The target is an N-acetyltransferase domain-containing protein from Microbacterium.

Target sequence: MPAGSPDCARSPTRVPAAPGAPERTYPVGVTELRFTNEADASRYTLYRGDDLVGVLDYRDDGRTVAMTRAYTVPTFRGHGYAGDLVSRAVGELEQRGDRGVIPVCWYVADWFEANPAHRGLLKRTA

Starting nanobody, numbered sequentially along the chain: QVQLQESGGGLVQAGGSLRLSCAASGSISSIDLMGWYRQAPGKQREFVAISDDRGEYYAGSVKGRFTISRDNAKNTVYLQMNSLEPEDTAVYYCNVFKDDEDYWGQGTQVTVSA

Predicted structure:
């Protein structure tokens, strides 16, 4: 699927490695995903073990979080990490309850269309 | 569109250092991310380091020994590799992400002798 096409500032995640390329495998039982909000850099990060797998960039004006770019490290594409990262970021903002979301990145906009239970964030006002 | 020229590879003793360079040219305005990857014979290409305007990130196996840096005036990314080990032997590839596209260099061989 297209993961970084038009309308997304600095474009979102790439599709997996070229069609026909071997899918990357991960060691069983040695890695788990670690989600972090690097607020000083205005980005969420997702790690598998000690390795970065993706980032979700944002701008936070105090009322609204504009999600501007989703990027998956090329060697980790094709495993759903971009969607996982968006889902975790949305969950954190829902738990806080003090922000609305603008899906500037088309991948994030598509995510909200596919996950209509979370649409309340799109209309939230601070 | 974006052309990448890697240099700085070679043969080095274990414990030694090398500095890789990757110069980007062509349509290079608004480069988003630059990074380094490596591939040993018979293995999958693996992430080494990436850098953009918000941070620098390293694979666990090289953290503390390798440093990525950028010279934006020269559109060049560097990888300073210290305390090299024979397991660091690989072809090192530069990567640039721009306008939803990944661009890859041709690779430069690094060989670390015991």
């Amino acid at each position: 699927m297209p993961a970084g096409s038009p309308d997304c500032a600095r474009s979102p995640t790439r599709v997996p490695a070229a069609p026909g390329a071997p899918e990357r495998t991960y060691p069983v039982g040695v890695t788990e995903l670690r989600f972090t909000n690097e607020a000083d850099a205005s980005r969420y990060t997702l790690y598998r073990g000690d390795d970065l797998v993706g980032v979700l960039d944002y701008r936070d004006d105090g009322r609204t979080v504009a999600m501007t770019r989703a990027y998956t490290v090329p060697t980790f594409r094709g495993h759903g990490y971009a969607g996982d990262l968006v889902s975790r970021a949305v969950g954190e903002l829902e738990q806080r309850g003090d922000r609305g979301v603008i899906p500037v990145c088309w991948y994030v906009a598509d995510w909200f269309e596919a996950n209509p239970a979370h649409r309340g964030l799109l209309k939230r006002t601070a | 569109q974006v052309q990448l020229q890697e240099s700085g590879g070679g043969l080095v003793q274990a414990g030694g250092s090398l500095r890789l360079s990757c110069a980007a040219s062509g349509s290079i305005s608004s480069i988003d991310l630059m990074g380094w990857y490596r591939q040993a014979p018979g293995k999958q290409r693996e992430f080494v380091a990436i850098s953009d305007d918000r941070g620098e990130y390293y694979a666990g196996s090289v953290k503390g020994r390798f440093t990525i840096s950028r010279d934006n005036a020269k559109n060049t990314v560097y990888l300073q590799m210290n305390s090299l080990e024979p397991e660091d032997t690989a072809v090192y590839y530069c990567n640039v992400f721009k306008d939803d596209e990944d661009y890859w260099g041709q690779g430069t061989q690094v060989t670390v002798s015991a």

All structures and binding outcomes here are computed, not measured.

Would you keep the D52Y/F97Q variant or drop it? Drop it; predicted binding suffers badly. In the starting design, Asp52 in CDR2 forms salt bridges with the target's Arg43 and Arg69, while Phe97 in CDR3 rests against the target's Tyr71. The variant has no reliable pose to inspect. Losing a charge between two arginines is a plausible cause, but this step cannot separate the mutations.

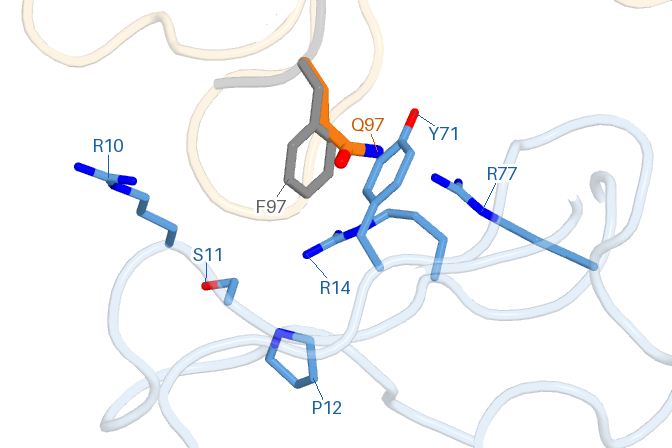
F97Q overlaid on the earlier pose near target Arg10, Tyr71 and Arg77, with the old side chain gray, the new one orange and target residues blue. Only one of the repeated predictions is pictured each time, with dashes for its possible hydrogen bonds; the text goes by what most predictions agree on, which may be fewer bonds.

True or false: the I31S variant binds the target less tightly than the current lead, still the starting design. False; it is predicted to bind more tightly. Ile31 in CDR1 has no lasting contact, whereas Ser31 hydrogen-bonds through its backbone to the target's Arg69. The smaller side chain may let the loop settle differently. Elsewhere, the binder's Tyr37 and Ile50 gain contacts with target Tyr71 and its Tyr57 packs against target Arg43, though Tyr37 leaves target Thr75. This variant becomes the current lead.

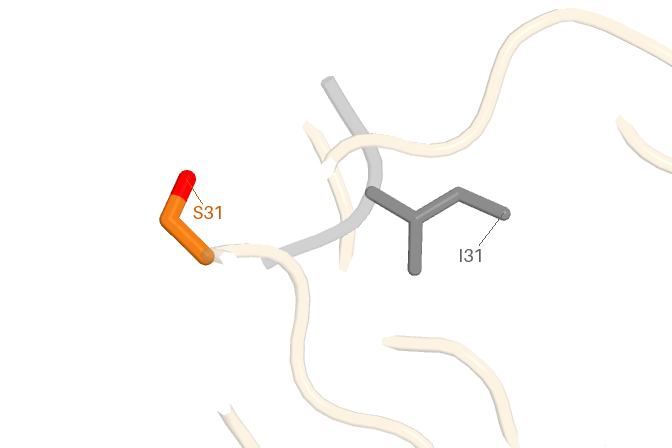
I31S, with the old binder overlaid on the new pose and no target residue near enough to draw.

Tighter or looser binding after S31T/I50K/Y57A? Much looser, by prediction, with no dependable pose. In the lead's CDR2, Ile50 touches the target's Leu52 and Tyr71, and Tyr57 hydrogen-bonds to the target's Glu38 and Arg43. Lysine would bring a charge to a nonpolar contact, and alanine cannot make those bonds. Either could hurt, as could threonine's branch at binder position 31.

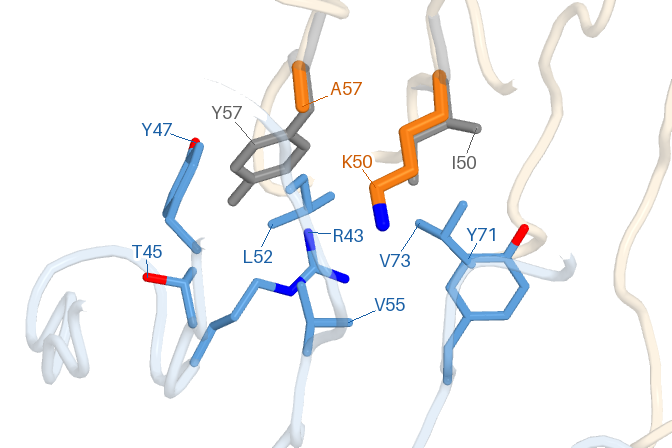
Y57A and I50K overlaid on the earlier pose near target Arg43, Leu52 and Tyr71.

Is A59E/E101L/D102K a variant to keep or to drop? Drop it; modelled binding falls sharply, and its placement is uncertain. The lead's CDR3 pairs Glu101 with the target's Arg10 and Asp102 with its Arg77. Leucine removes one negative charge and lysine reverses the other, while Glu59 puts an acid where the binder's alanine grazes target Asp51. All three look electrostatically unfavorable, though their shares are unknown.

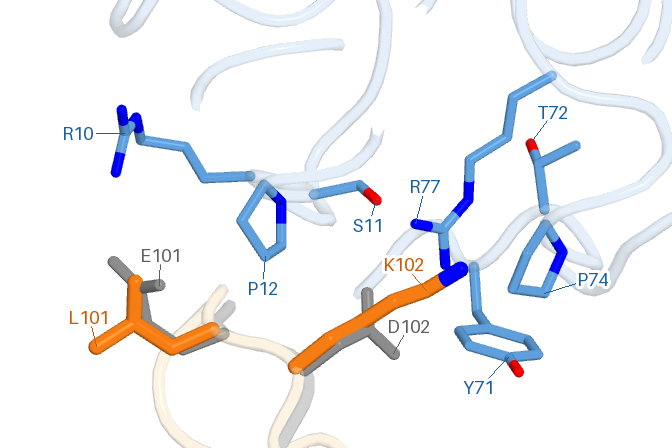
D102K and E101L overlaid on the earlier pose near target Arg10 and Arg77.

True or false: D52N/F97R/D102S weakens binding relative to the current lead. True, and the predicted loss is large. The binder gives up the acids that pair with target Arg43, Arg69 and Arg77, and gains an arginine where Phe97 lies against target Arg69 and Tyr71. No trustworthy pose emerges, perhaps because the binder has become too positive for this arginine-rich surface.

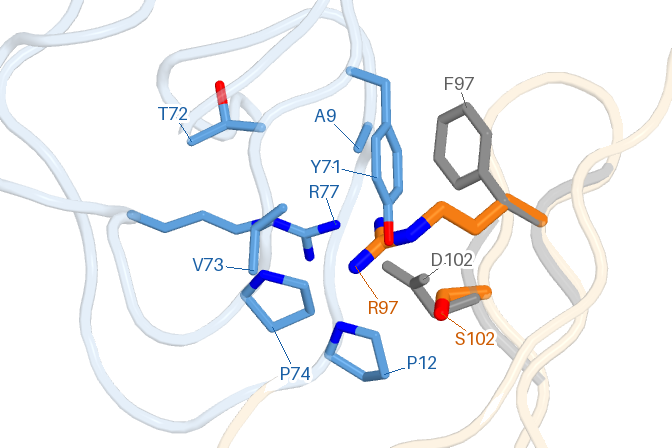
F97R and D102S overlaid on the earlier pose near target Tyr71, Pro74 and Arg77.

Does S31K/D52W/E101D tighten or loosen binding? It loosens it greatly in the prediction, leaving no credible pose. Lysine replaces the serine whose backbone bonds to target Arg69, and a bulky, neutral tryptophan replaces the aspartate bridging target Arg43 and Arg69. E101D retains its charge but shortens the reach toward target Arg10. Binder position 52 is again a suspect, though it has not changed alone.

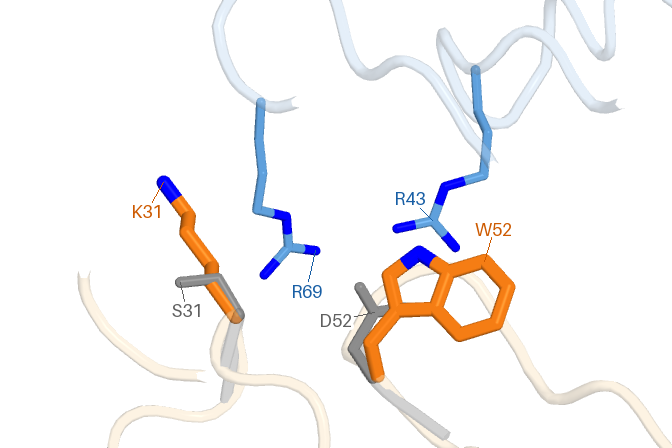
D52W and S31K overlaid on the earlier pose near target Arg43 and Arg69.

Would you keep R54I/Y57L or drop it? Drop it; binding is expected to suffer. Arg54 in CDR2 hydrogen-bonds to the backbone of the target's Ala41, Ser42 and Tyr58, whereas isoleucine only rests against target Ala41 and Arg43. The binder's Leu57 packs on target Thr45 and Leu52 but loses tyrosine's bonds to target Glu38 and Arg43. Nonpolar contact, even with a new backbone bond from binder Tyr58 to target Tyr47, seems a poor exchange for this polar network.

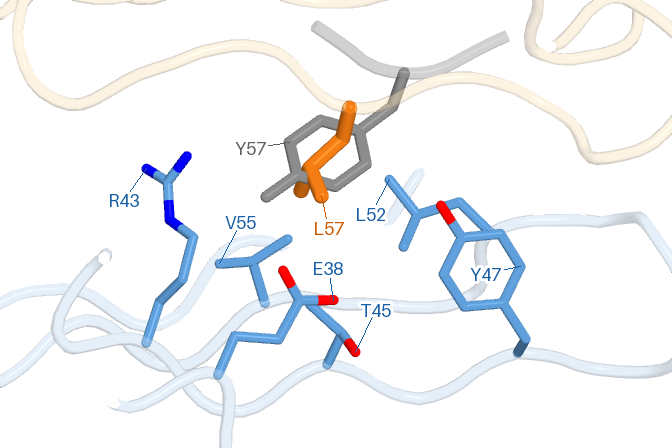
Y57L among target Glu38, Arg43, Thr45 and Leu52.

True or false: the D32I/D52T variant binds less tightly than the current lead. True; it is computed to bind far less tightly. CDR1 position 32 only brushes target Arg69, before and after. The binder's Thr52 hydrogen-bonds to target Arg43, but both of aspartate's salt bridges are gone. Its neighbor Asp53 takes up target Arg69 while also approaching the like-charged target Asp57, so this substitute pairing apparently falls short.

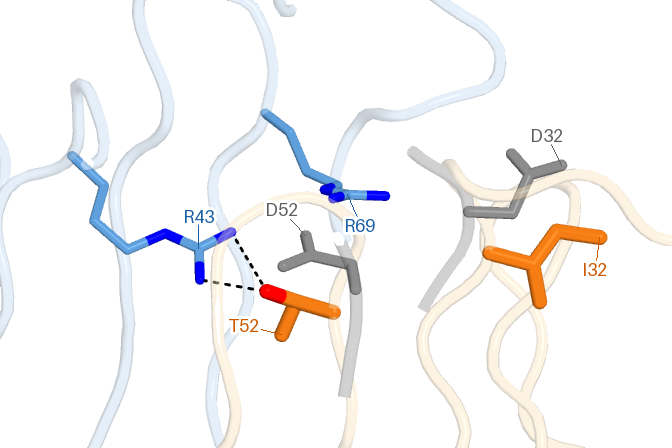
D52T and D32I beside target Arg43 and Arg69.

Tighter or looser binding after D102Y? Looser, according to the model. The new CDR3 tyrosine packs against the target's Val15, Tyr71, Pro74 and Arg77 and hydrogen-bonds to the backbone of its Thr72. However, the salt bridge to target Arg77 disappears. Since this mutation stands alone, it suggests that charge is worth more here than broader contact.

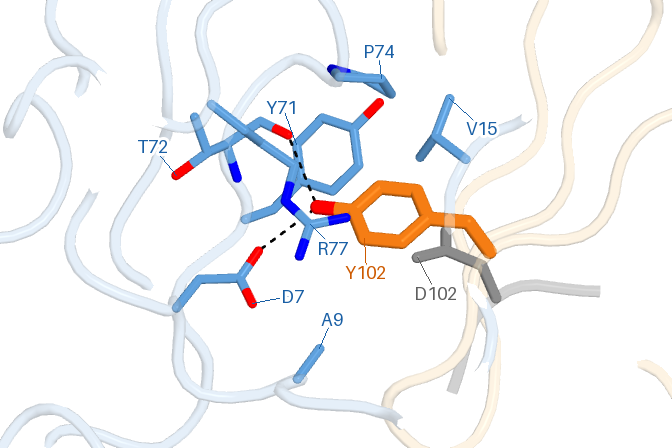
D102Y among target Val15, Tyr71, Thr72, Pro74 and Arg77.

Keep or drop A59S? Either way; predicted binding hardly shifts. Ala59 in CDR2 skims the target's Asp51, and serine skims its Asp50 and Asp51 without forming a hydrogen bond. This edge position seems indifferent to a small hydroxyl group. The current lead keeps alanine.

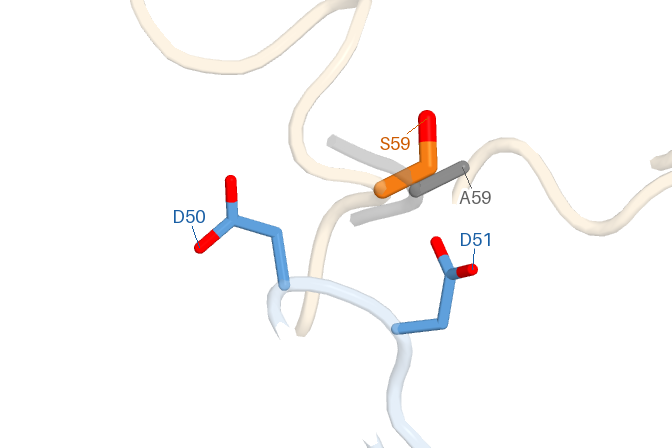
A59S beside target Asp50 and Asp51.

True or false: R54W binds less tightly than the current lead. True, by a wide predicted margin. Tryptophan retains only a contact with target Ala41, losing the backbone bonds to target Ala41, Ser42 and Tyr58 and the packing against target Arg43 and Asp57. Arginine's flexible chain and multiple hydrogen-bond donors appear to suit this site despite the like-charged target Arg43 nearby. Isoleucine cost less in its paired step, so tryptophan's rigid bulk may add a penalty.

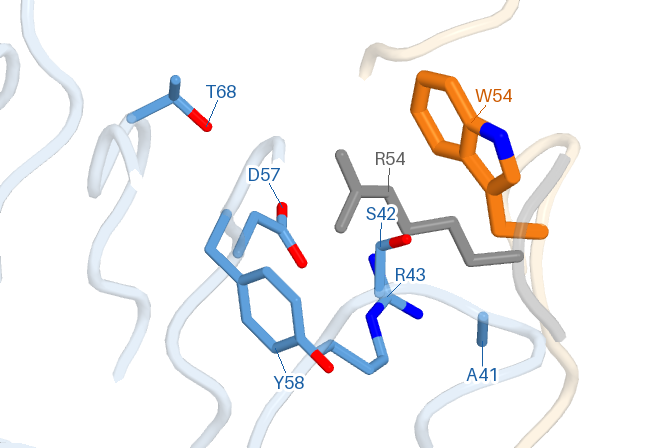
R54W near target Ala41, Ser42, Arg43, Asp57 and Tyr58.

Is binding tighter or looser with D52L/R54A? Far looser, as modelled. The binder's Leu52 merely leans on target Arg43 and its Ala54 on target Ala41, so the salt bridges and backbone bonds from these positions vanish together. Binder Leu33 also loses target Arg69, and Ile50 loses target Tyr71, suggesting that the CDR2 polar contacts help seat their neighbors.

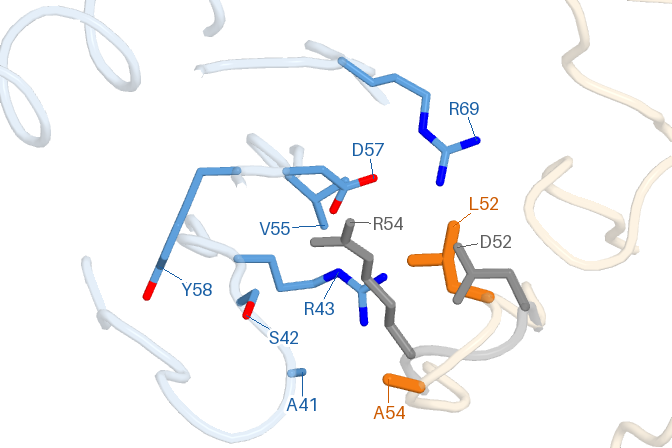
R54A and D52L near target Ala41, Arg43, Asp57 and Arg69.

Would you keep D52N on its own or drop it? Drop it; predicted binding deteriorates severely, and no reliable pose remains. Asparagine is nearly aspartate's size and can still hydrogen-bond, but it cannot form salt bridges with target Arg43 and Arg69. This is the clearest evidence that the negative charge matters, even with target Asp57 close by. It could also explain the earlier losses involving binder position 52, which therefore say little about the accompanying mutations.

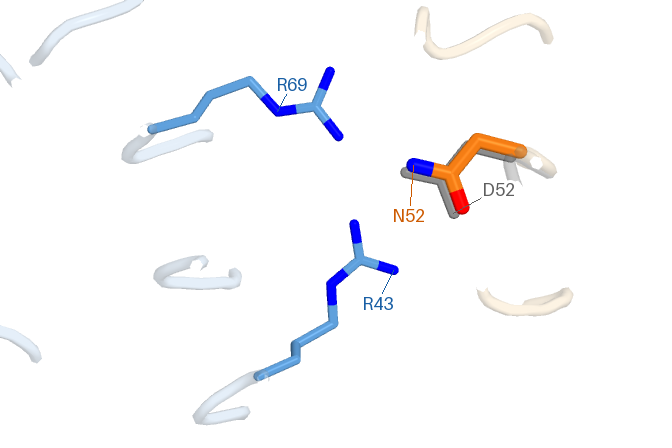
D52N overlaid on the earlier pose beside target Arg43 and Arg69.

True or false: F97N/D100S/E101R binds less tightly than the current lead. False; computed binding is roughly equal. In CDR3, Asn97 keeps contact with target Tyr71 but not Arg69. Asp100 touches target Cys8, whereas Ser100 hydrogen-bonds to the backbone of target Cys8, Ala9 and Arg10. Arg101 loses glutamate's salt bridge to target Arg10 and finds no stable partner, while binder Arg54 gains one with target Asp57. Gains and losses may cancel, and the lead is unchanged.

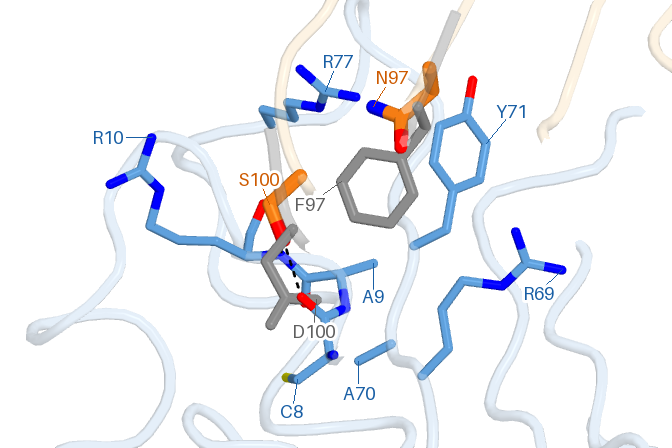
D100S and F97N near target Cys8, Ala9, Arg10 and Tyr71.

Tighter or looser after L33I/D100G? Tighter, the prediction says. Ile33 in CDR1 packs against target Arg69 and Tyr71, just as leucine does. Gly100 trades contact with target Cys8 for a backbone-to-backbone hydrogen bond with target Pro6, perhaps helped by glycine's flexibility. Framework residues Tyr37 and Arg45 pick up target Thr75, while the binder's Ile50 and Tyr57 shed some packing. Neither mutation can take sole credit, and both join I31S in the current lead.

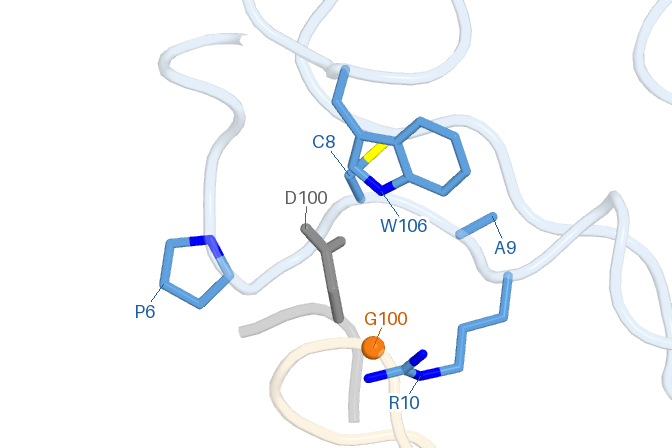
D100G near target Pro6, Cys8, Ala9 and Arg10.

Would you keep the E56K/Y58D/F97N variant or drop it? Keep it; predicted binding improves. In CDR2, position 56 has no persistent contact as either residue, and position 58 only grazes target Asp50. The binder's Asn97 still meets target Tyr71 but loses phenylalanine's contact with target Ala9, and binder Tyr37 loses its hydrogen bond to target Tyr71. These contacts do not explain the gain. All three mutations are carried forward.

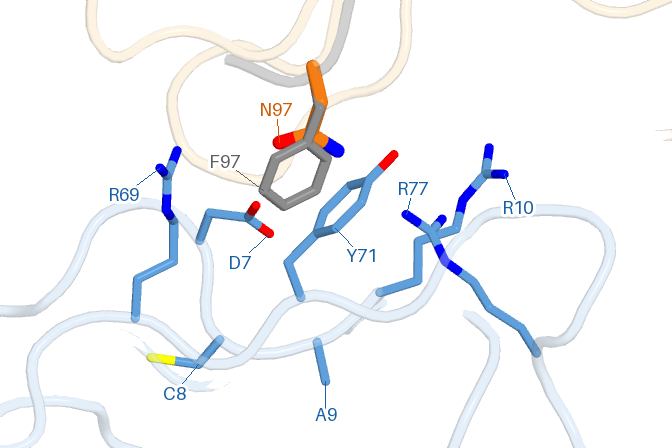
F97N near target Ala9, Arg69 and Tyr71.

The best design overall is I31S/L33I/E56K/Y58D/F97N/D100G, with a confidently modelled interface and much stronger predicted binding than the start.

Its sequence: QVQLQESGGGLVQAGGSLRLSCAASGSISSSDIMGWYRQAPGKQREFVAISDDRGKYDAGSVKGRFTISRDNAKNTVYLQMNSLEPEDTAVYYCNVNKDGEDYWGQGTQVTVSA

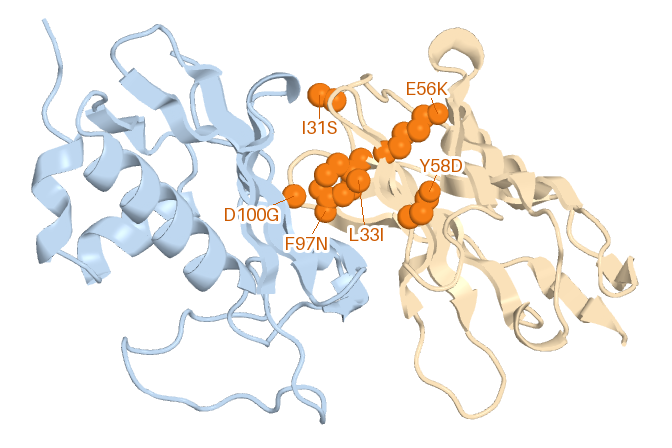
The whole final complex, with the target pale blue, the binder pale orange and the side chains that differ from the start as orange spheres.

For this target, the predictions favor well-placed charges and hydrogen bonds. Binder position 52 calls for aspartate to pair with Arg43 and Arg69 on the target's strands. Position 54 prefers arginine, which bonds to the target backbone and pairs with target Asp57. Position 102 prefers aspartate, which in the best design bridges to target Arg10 and Arg77. Tyrosine at binder position 57 supplies bonds to target Glu38 and Arg43, though it is never changed alone.

Around these, the predictions favor a small serine at binder position 31 and, within combinations, isoleucine at 33, asparagine at 97 and glycine at 100. The binder's Ile33 and Asn97 meet target Tyr71, and its Ile50 meets target Leu52. Framework residues Tyr37, Arg45, Phe47 and Trp104 cover the target's Val73, Pro74 and Thr75, although no step tests them. The mutations to avoid, on these predictions, are those that neutralize the binder's Asp52 or Asp102 or replace its Arg54 with a hydrophobic side chain, even when the substitute touches more of the target.